# A nanobody against bacterial holo-[acyl-carrier-protein] synthase

On bacterial holo-[acyl-carrier-protein] synthase, the nanobody covers a largely helical surface where arginines and a lysine lie among hydrophobic side chains, with acidic groups to one side.

Target sequence: MIVGLGTDIVEVERIRRLVRSEAFLRKVFTEGERRYCDGKADPALSYAARFAAKEAVAKALGTGFGEHCALLDVEVVRSESGVPGVALSGAAAGRAHVMGIADWLLSLSHTDGMAIATALAQSRTVS

Starting nanobody: QVQLQESGGGLVQAGGSLRLSCAASGNISSIDMIGWYRQAPGKEREFVAAIAIRDIIFYADSVKGRFTISRDNAKNTVYLQMNSLKPEDTAVYYCASNDGEYWGQGTQVTVSS

Co-folded model of the target and the binder:
Amino acid sequence: MIVGLGTDIVEVERIRRLVRSEAFLRKVFTEGERRYCDGKADPALSYAARFAAKEAVAKALGTGFGEHCALLDVEVVRSESGVPGVALSGAAAGRAHVMGIADWLLSLSHTDGMAIATALAQSRTVS
Amino acid sequence: QVQLQESGGGLVQAGGSLRLSCAASGNISSIDMIGWYRQAPGKEREFVAAIAIRDIIFYADSVKGRFTISRDNAKNTVYLQMNSLKPEDTAVYYCASNDGEYWGQGTQVTVSS
Repeated sequence: MIVGLGTDIVEVERIRRLVRSEAFLRKVFTEGERRYCDGKADPALSYAARFAAKEAVAKALGTGFGEHCALLDVEVVRSESGVPGVALSGAAAGRAHVMGIADWLLSLSHTDGMAIATALAQSRTVS
Repeated sequence: QVQLQESGGGLVQAGGSLRLSCAASGNISSIDMIGWYRQAPGKEREFVAAIAIRDIIFYADSVKGRFTISRDNAKNTVYLQMNSLKPEDTAVYYCASNDGEYWGQGTQVTVSS
């Protein structure tokens, strides 16, 4: 059963400027995300997609970001096949547990100028 | 080009409050973060607080819990509410865009004991 849905869109150039700040990078992106994005030809595209993904997940949880759901609680991960996914920690993981969320679907896309993400939270099937 | 104008500084007794304003004009779309910095006589300029897109907010440890940064997008203005002021908060306060790309001219804050 679907229990949450979120989407977000962000300008790539805004993220490109912001990730020049080490403070912003460390506040928003996990070490794993930084390692992945920094390995890309244009890291800003990957950073922008992950920024949008974190926002989309927070919307799907119904919380937004704040003291109880930090940006670092939400990590965009990849499977061995390269499929993007969501890993939660901290307060966000606790919220997801209370909501009965068993799984996440994540879709990312971008142009040169815009990045978009959609996050879908699923519970176990209930008869 | 971005222009930043600080206001709201002044003299206040310890324990008091002030609200600083940073009004932005010019190429507003290029501004992704507005920060407050301060410089006391004989000291290096230090970071105080910043607000970025989606209201992502940063505070220096020395001001956390006492200062609050906020934004009014309709007025292109960032505010720094400074409560429980101490003599060591005495400094010239500057606002800056994008981690120092453009700077205001500064506003004096003096906290008397």

Numbering is sequential along each chain, not by an antibody scheme. Nothing here is measured in a laboratory: structures and outcomes alike are computed.

At the outset, the binder's CDR1 loop meets target Arg14, Arg17 and Leu18, while CDR2 reaches from target Asp8 and Glu55 across Phe51 to Phe24 and Lys27. Each step makes replacements in the working design, the best so far, and is judged against it.

## Step 1

With Ile56Val + Ile57Ala, predicted affinity is far lower. Binder Ile56 rests against target Phe24, Phe51 and Leu71, and the backbone of Ile57 hydrogen-bonds to target Lys27. The variant has no reliable placement, perhaps because shorter side chains underfill the hydrophobic patch. The starting design stays.

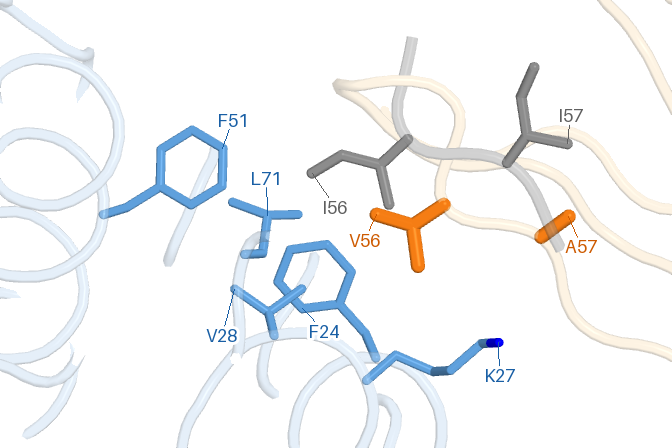
Ile56Val + Ile57Ala near target Phe24, Lys27, Phe51 and Leu71, with old side chains gray, new ones orange and target residues blue. Each close-up shows one of several predicted models, with close polar atoms joined by dashes; a bond that most other predictions lack is treated as absent in the text.

## Step 2

With Asp99Val + Glu101Asp, predicted affinity is higher. In CDR3, Asp99 only grazes target Ser21, whereas valine lies against both Arg20 and Ser21. Glu101 has no lasting partner, but the shorter aspartate forms a salt bridge with target Arg20.

Binder Phe47, Ile53 and Ile56 gain contact with target Ala23, Arg14 and Val28, respectively, although the backbone hydrogen bonds of Ile31 and Ile57 disappear. Either replacement could drive the gain, and both enter the working design.

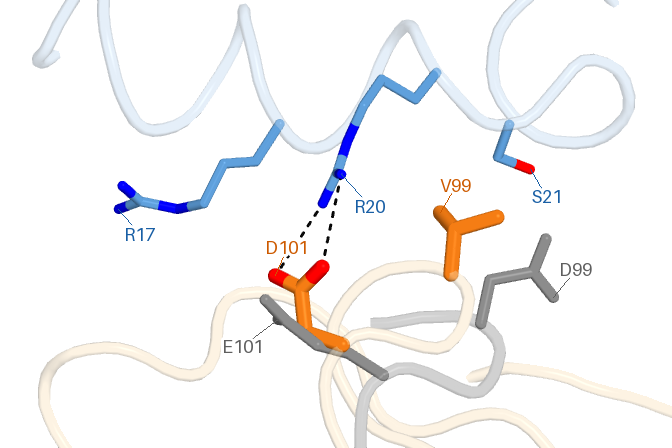
Asp99Val + Glu101Asp beside target Arg17, Arg20 and Ser21.

## Step 3

Ile31Phe + Asp101Ser is expected to hurt greatly. Binder Ile31 only brushes target Arg14, while Asp101 pairs with target Arg20. No dependable complex emerges: serine cannot supply the charge, and the new ring may also fit poorly. The pair is dropped.

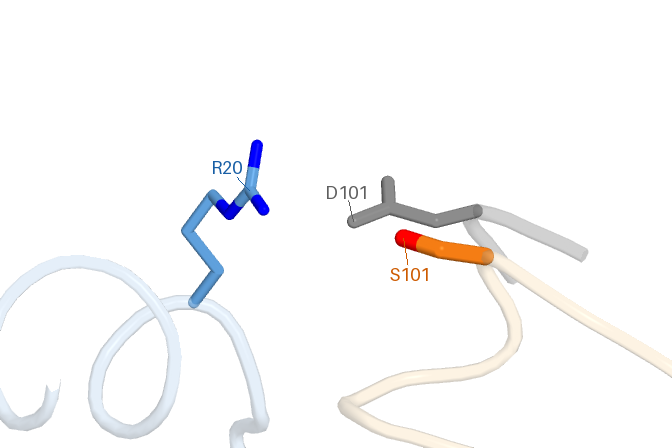
Asp101Ser beside target Arg20.

## Step 4

Under Asp32Glu + Val99Tyr, the modelled interface deteriorates sharply. Binder Asp32 forms salt bridges with target Arg14 and Arg17, and Val99 meets target Arg20 and Ser21. The variant's position is uncertain. Glutamate may carry its charge too far, or tyrosine may be too bulky; neither is kept.

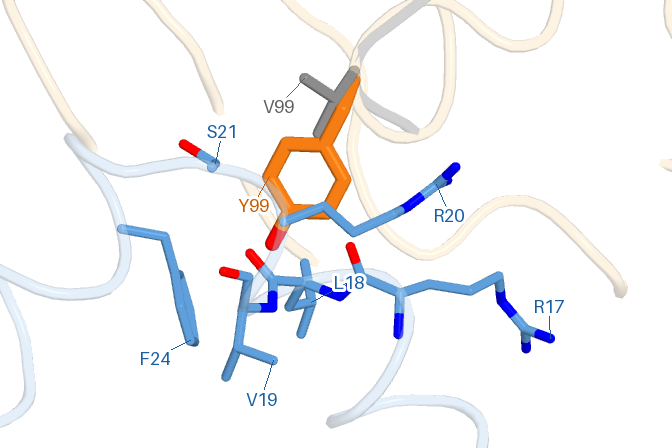
Val99Tyr, overlaid on the earlier pose, near target Leu18, Arg20 and Ser21.

## Step 5

Ile53Gln + Phe58Gln makes predicted affinity much lower. Binder Ile53 touches target Arg14, Leu18 and Phe51, while Phe58 covers target Ala23, Phe24 and Lys27. Polar amides probably suit these largely nonpolar sites badly, and no convincing arrangement results. The working design stands.

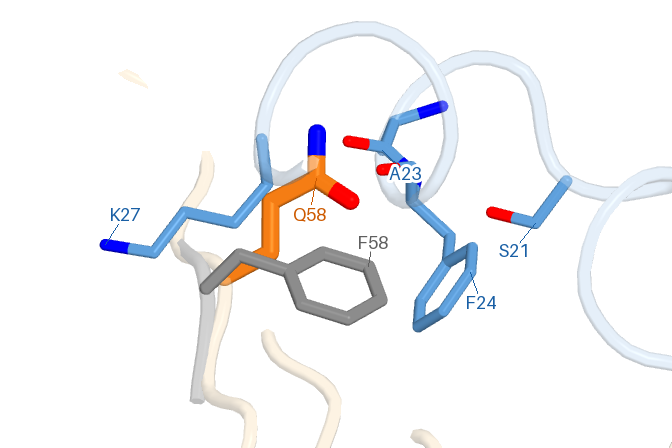
Phe58Gln, overlaid on the earlier pose, near target Ala23, Phe24 and Lys27.

## Step 6

Ser30Arg + Asn98Leu is expected to hurt severely. Binder Ser30 skims target Arg17, and the backbone of Asn98 hydrogen-bonds to target Arg20. The variant cannot be placed with confidence. An added arginine may repel this basic surface, or leucine may disturb the loop. Both are discarded.

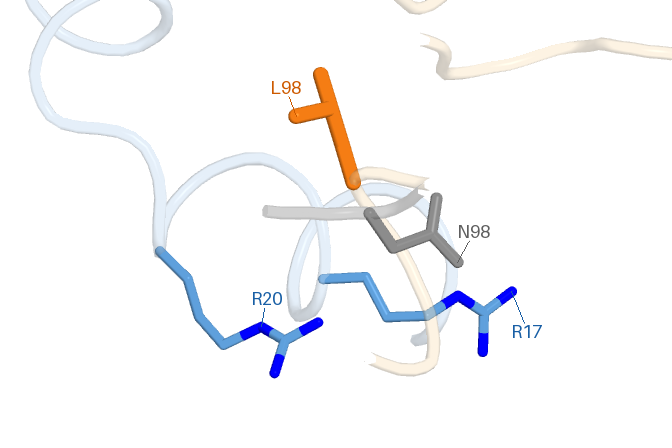
Asn98Leu, overlaid on the earlier pose, beside target Arg17 and Arg20.

## Step 7

With Ile56Met + Ile57Tyr, the modelled interface deteriorates. Methionine keeps the isoleucine's contacts with target Phe24, Val28, Phe51 and Leu71, and Tyr57 restores the backbone hydrogen bond to target Lys27. Binder Ala52 loses touch with target Phe24, but the contacts otherwise leave the decline unexplained. Both isoleucines stay.

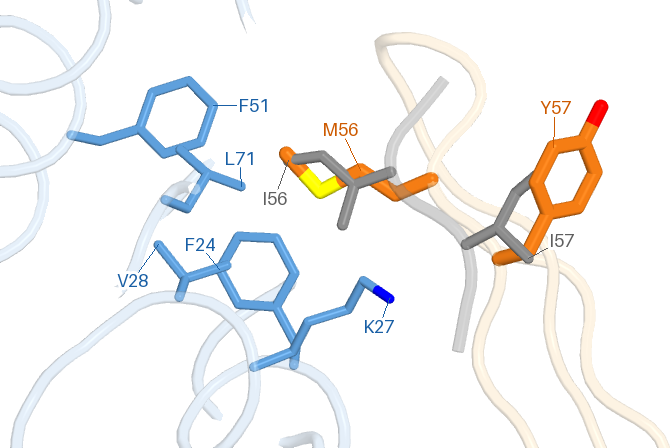
Ile56Met + Ile57Tyr among target Phe24, Lys27, Val28, Phe51 and Leu71.

## Step 8

Predicted affinity is far lower with Met33Phe + Phe58Tyr. Binder Met33 leans on target Leu18, and Phe58 on target Ala23, Phe24 and Lys27. No trustworthy complex forms, possibly because a rigid ring at 33 or an added hydroxyl at 58 lacks room. Neither is adopted.

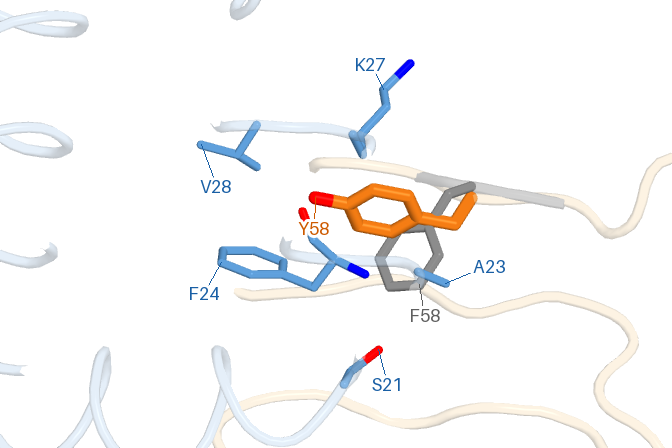
Phe58Tyr, overlaid on the earlier pose, near target Ala23, Phe24 and Lys27.

## Step 9

Ala52Gly + Val99Leu is expected to hurt considerably. Binder Ala52 touches target Phe24, and Val99 sits against target Arg20 and Ser21. The variant finds no definite position. Glycine removes a methyl group and may loosen CDR2, while leucine may overfill its site. The pair is set aside.

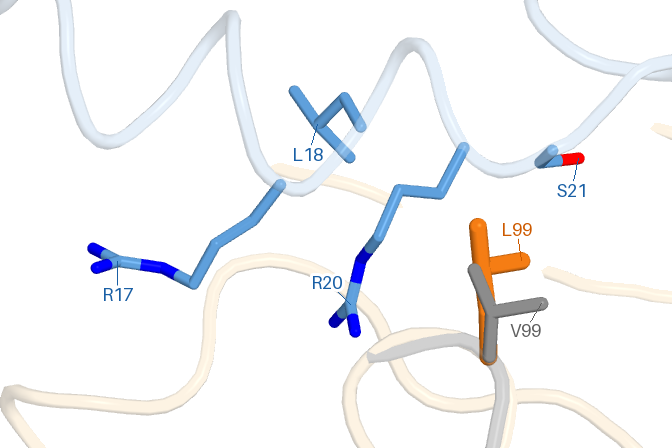
Val99Leu, overlaid on the earlier pose, near target Arg17, Arg20 and Ser21.

## Step 10

After Ile57Thr + Asp101Glu, predicted affinity is lower. Thr57 and Ile31 regain backbone hydrogen bonds to target Lys27 and Arg14, respectively. However, Glu101 loses the salt bridge to target Arg20, Asn98 loses its hydrogen bond there, and contacts with target Ala23 and Val28 lapse. This largely reverses the contact changes of step 2, suggesting that length matters at 101 as well as charge. Ile57 and Asp101 are retained.

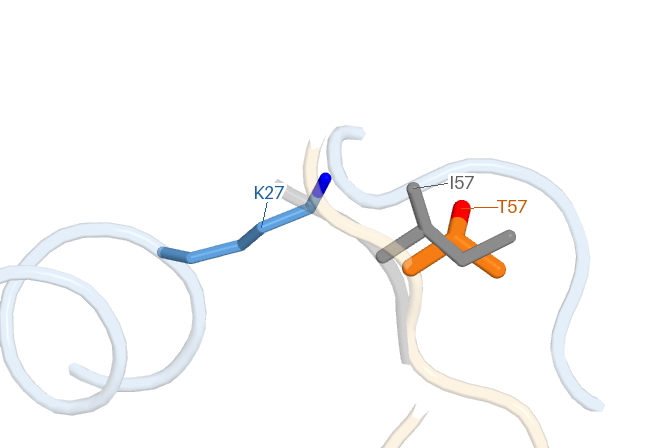
Ile57Thr beside target Lys27.

## Step 11

The pair Asp32Ser + Ile57Leu makes the modelled interface deteriorate steeply. Serine cannot reproduce the salt bridges from binder Asp32 to target Arg14 and Arg17. Since Ile57 only grazes target Lys27, the lost charge is the likelier cause, though no reliable pose exists to check. Neither carries forward.

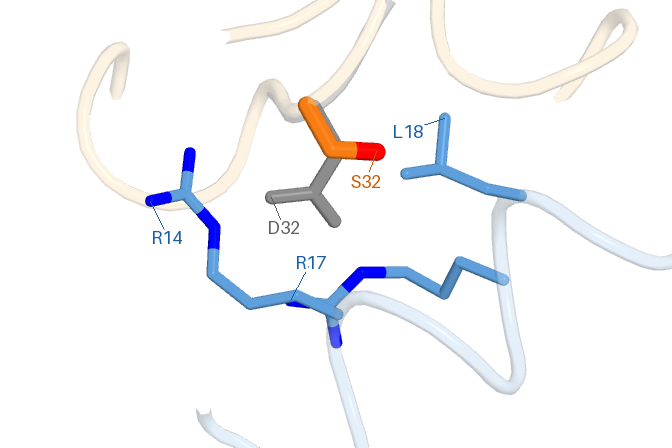
Asp32Ser, overlaid on the earlier pose, near target Arg14, Arg17 and Leu18.

## Step 12

Ile57Asn + Asp101Gly leaves predicted affinity much lower. Binder Ile57 has little contact with target Lys27 to lose, but glycine removes the carboxylate that pairs with target Arg20. That loss, or looser loops, may explain why the placement becomes uncertain. The working design is unchanged.

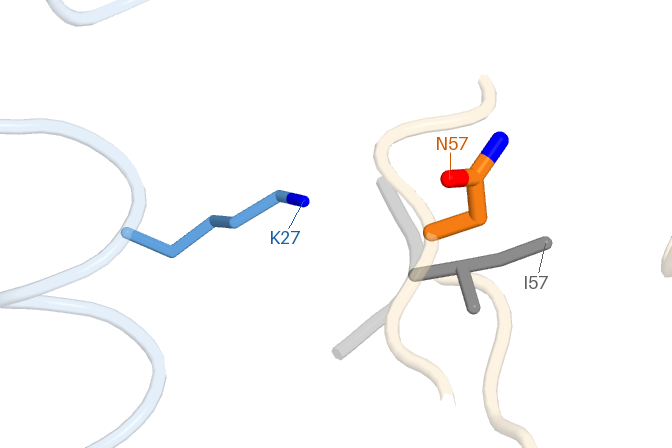
Ile57Asn beside target Lys27.

## Step 13

Asp32Asn + Arg54Leu is expected to hurt badly. Binder Arg54 forms salt bridges with target Asp8 and Glu55, hydrogen-bonds to the backbone of Ile9 and lies against Phe51. Leucine cannot make those polar links, and Asn32 has no charge for target Arg14 and Arg17. No credible complex remains, and both are rejected.

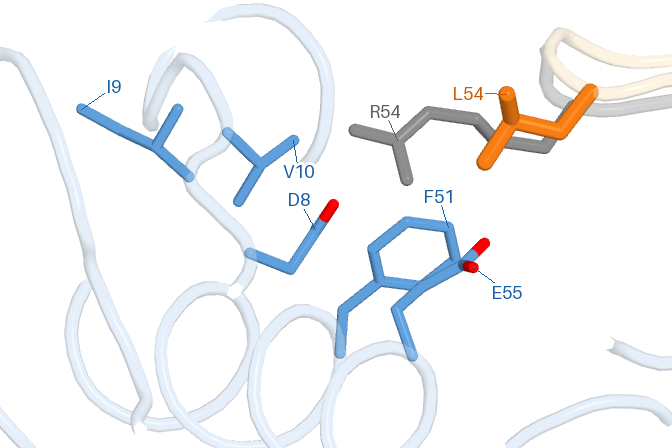
Arg54Leu, overlaid on the earlier pose, near target Asp8, Ile9, Phe51 and Glu55.

## Step 14

With Ile53Val + Phe58Met, the modelled interface improves. Methionine preserves the ring's contacts with target Ala23, Phe24 and Lys27, and its flexibility may give an easier fit. Val53 keeps target Arg14 but gives up Leu18 and Phe51.

Binder Met33 now also reaches target Ser21 and Phe24, while Arg54 loses its hydrogen bond to target Ile9 and approaches the like-charged Arg14. These mixed changes do not clearly explain the gain. Both replacements join the working design.

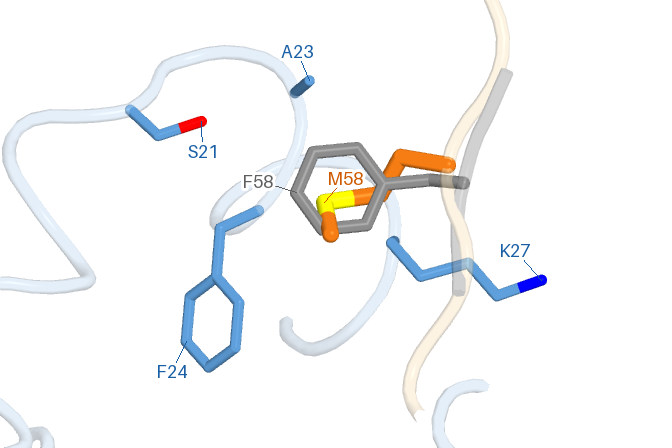
Phe58Met beside target Ser21, Ala23, Phe24 and Lys27.

## Step 15

Under Ile56Asn + Asn98Gly, predicted affinity is far lower. Binder Ile56 nestles among target Phe24, Val28, Phe51 and Leu71, an unpromising setting for an amide. Glycine may also loosen the backbone that bonds to target Arg20. The variant has no settled pose and is dropped.

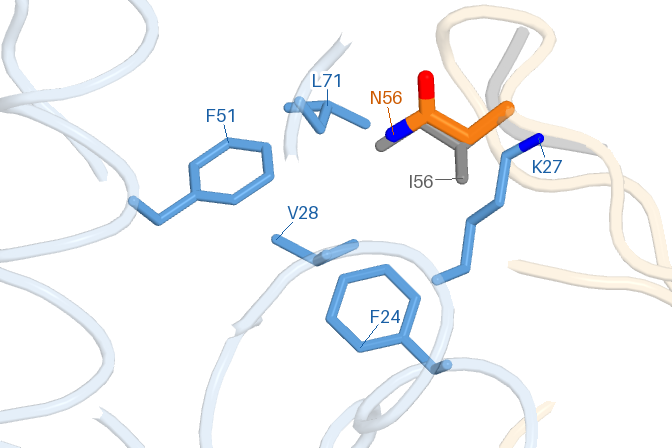
Ile56Asn, overlaid on the earlier pose, among target Phe24, Val28, Phe51 and Leu71.

## Step 16

The modelled interface deteriorates drastically with Arg54Asn + Asp101Thr. Binder Arg54 pairs with target Asp8 and Glu55, and Asp101 with target Arg20. Neutral side chains can sustain none of these salt bridges, which plausibly explains the lack of a dependable complex. Both charged residues stay.

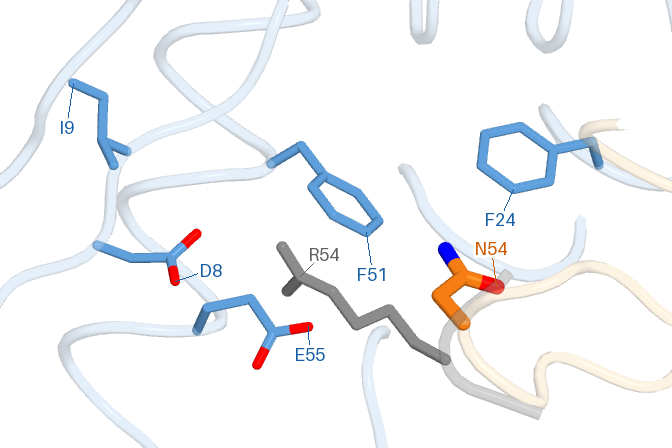
Arg54Asn, overlaid on the earlier pose, near target Asp8, Phe51 and Glu55.

## Step 17

Asp32Glu + Asp101Met is expected to hurt greatly. Methionine cannot form a salt bridge with target Arg20, and glutamate lengthens the side chain facing target Arg14 and Arg17. Placement is unreliable, as in step 4, but Asp32Glu is never tested alone. Both aspartates remain.

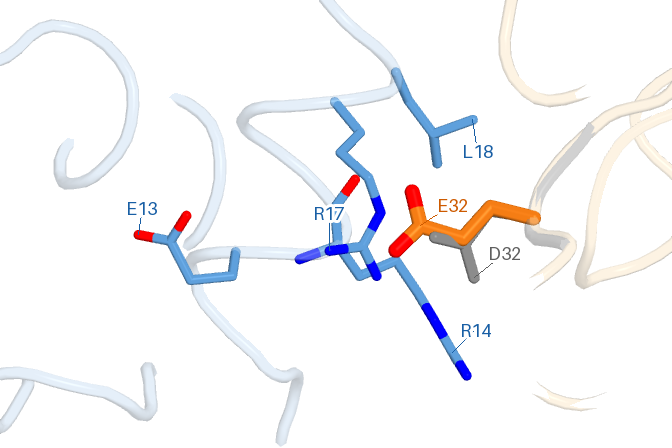
Asp32Glu, overlaid on the earlier pose, near target Arg14, Arg17 and Leu18.

## Step 18

Predicted affinity is lower with Arg54Val + Val99Pro. Val54 gives up the salt bridges to target Asp8 and Glu55 and merely brushes Arg14 and Phe51. Pro99 keeps target Ser21 but loses Arg20, and binder Ala52 parts from target Phe24. The complex persists, so Arg54 appears useful without being indispensable. The pair is not kept.

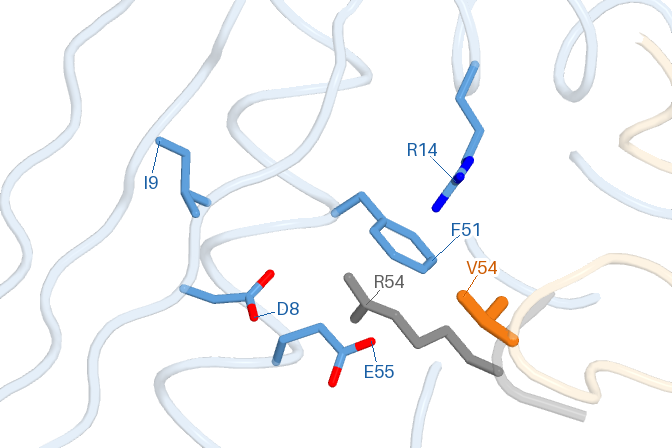
Arg54Val near target Asp8, Arg14, Phe51 and Glu55.

## Step 19

Met33Glu + Val53Ile is expected to help. Restored Ile53 again reaches target Leu18 and Phe51 as well as Arg14. Binder Arg54 recovers its hydrogen bond to the target's Ile9 backbone and no longer crowds Arg14.

Glu33 keeps target Leu18 but relinquishes Ser21 and Phe24. Its charge may suit the basic surroundings, although it forms no salt bridge and its own contribution is unresolved. Both are carried forward.

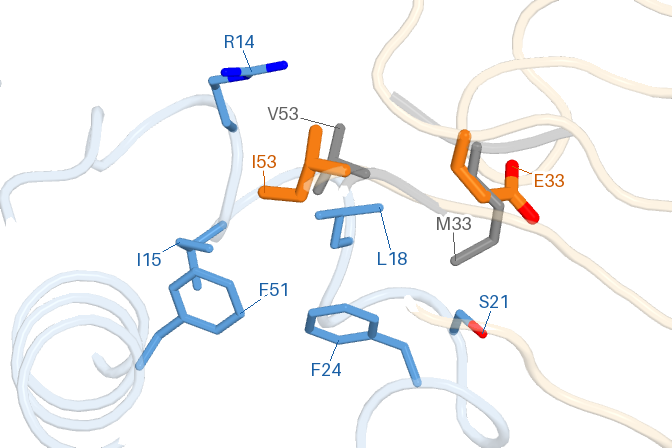
Met33Glu + Val53Ile near target Arg14, Leu18, Ser21, Phe24 and Phe51.

## The resulting design

The best design overall comes from step 19 and differs from the start by Met33Glu + Phe58Met + Asp99Val + Glu101Asp. Its predicted affinity is far higher, and its interface is modelled with confidence.

Final nanobody: QVQLQESGGGLVQAGGSLRLSCAASGNISSIDEIGWYRQAPGKEREFVAAIAIRDIIMYADSVKGRFTISRDNAKNTVYLQMNSLKPEDTAVYYCASNVGDYWGQGTQVTVSS

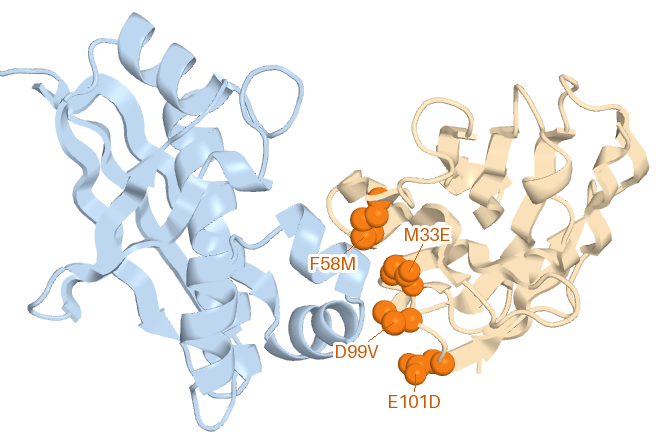
The final complex, with the target pale blue, the binder pale orange and side chains that differ from the start as orange spheres.

## What this target wants

The predictions favor well-placed charges around a hydrophobic center, although paired replacements leave individual contributions uncertain. On the binder, short acidic side chains suit position 32, facing target Arg14 and Arg17, and position 101, facing target Arg20. A long basic side chain at 54 reaches target Asp8 and Glu55.

Between them, the models prefer isoleucine at 53 against target Leu18 and Phe51, and at 56 among target Phe24, Val28, Phe51 and Leu71. Ala52 and Met58 cover target Phe24, compact Val99 fits beside target Arg20 and Ser21, and Glu33 is accommodated at target Leu18. Positions 57 and 98 hydrogen-bond through their backbones.

The computed outcomes argue against neutralizing the salt-bridging residues, lengthening either aspartate, putting polar amides at 53, 56 or 58, enlarging Val99, or introducing glycine into the contact loops.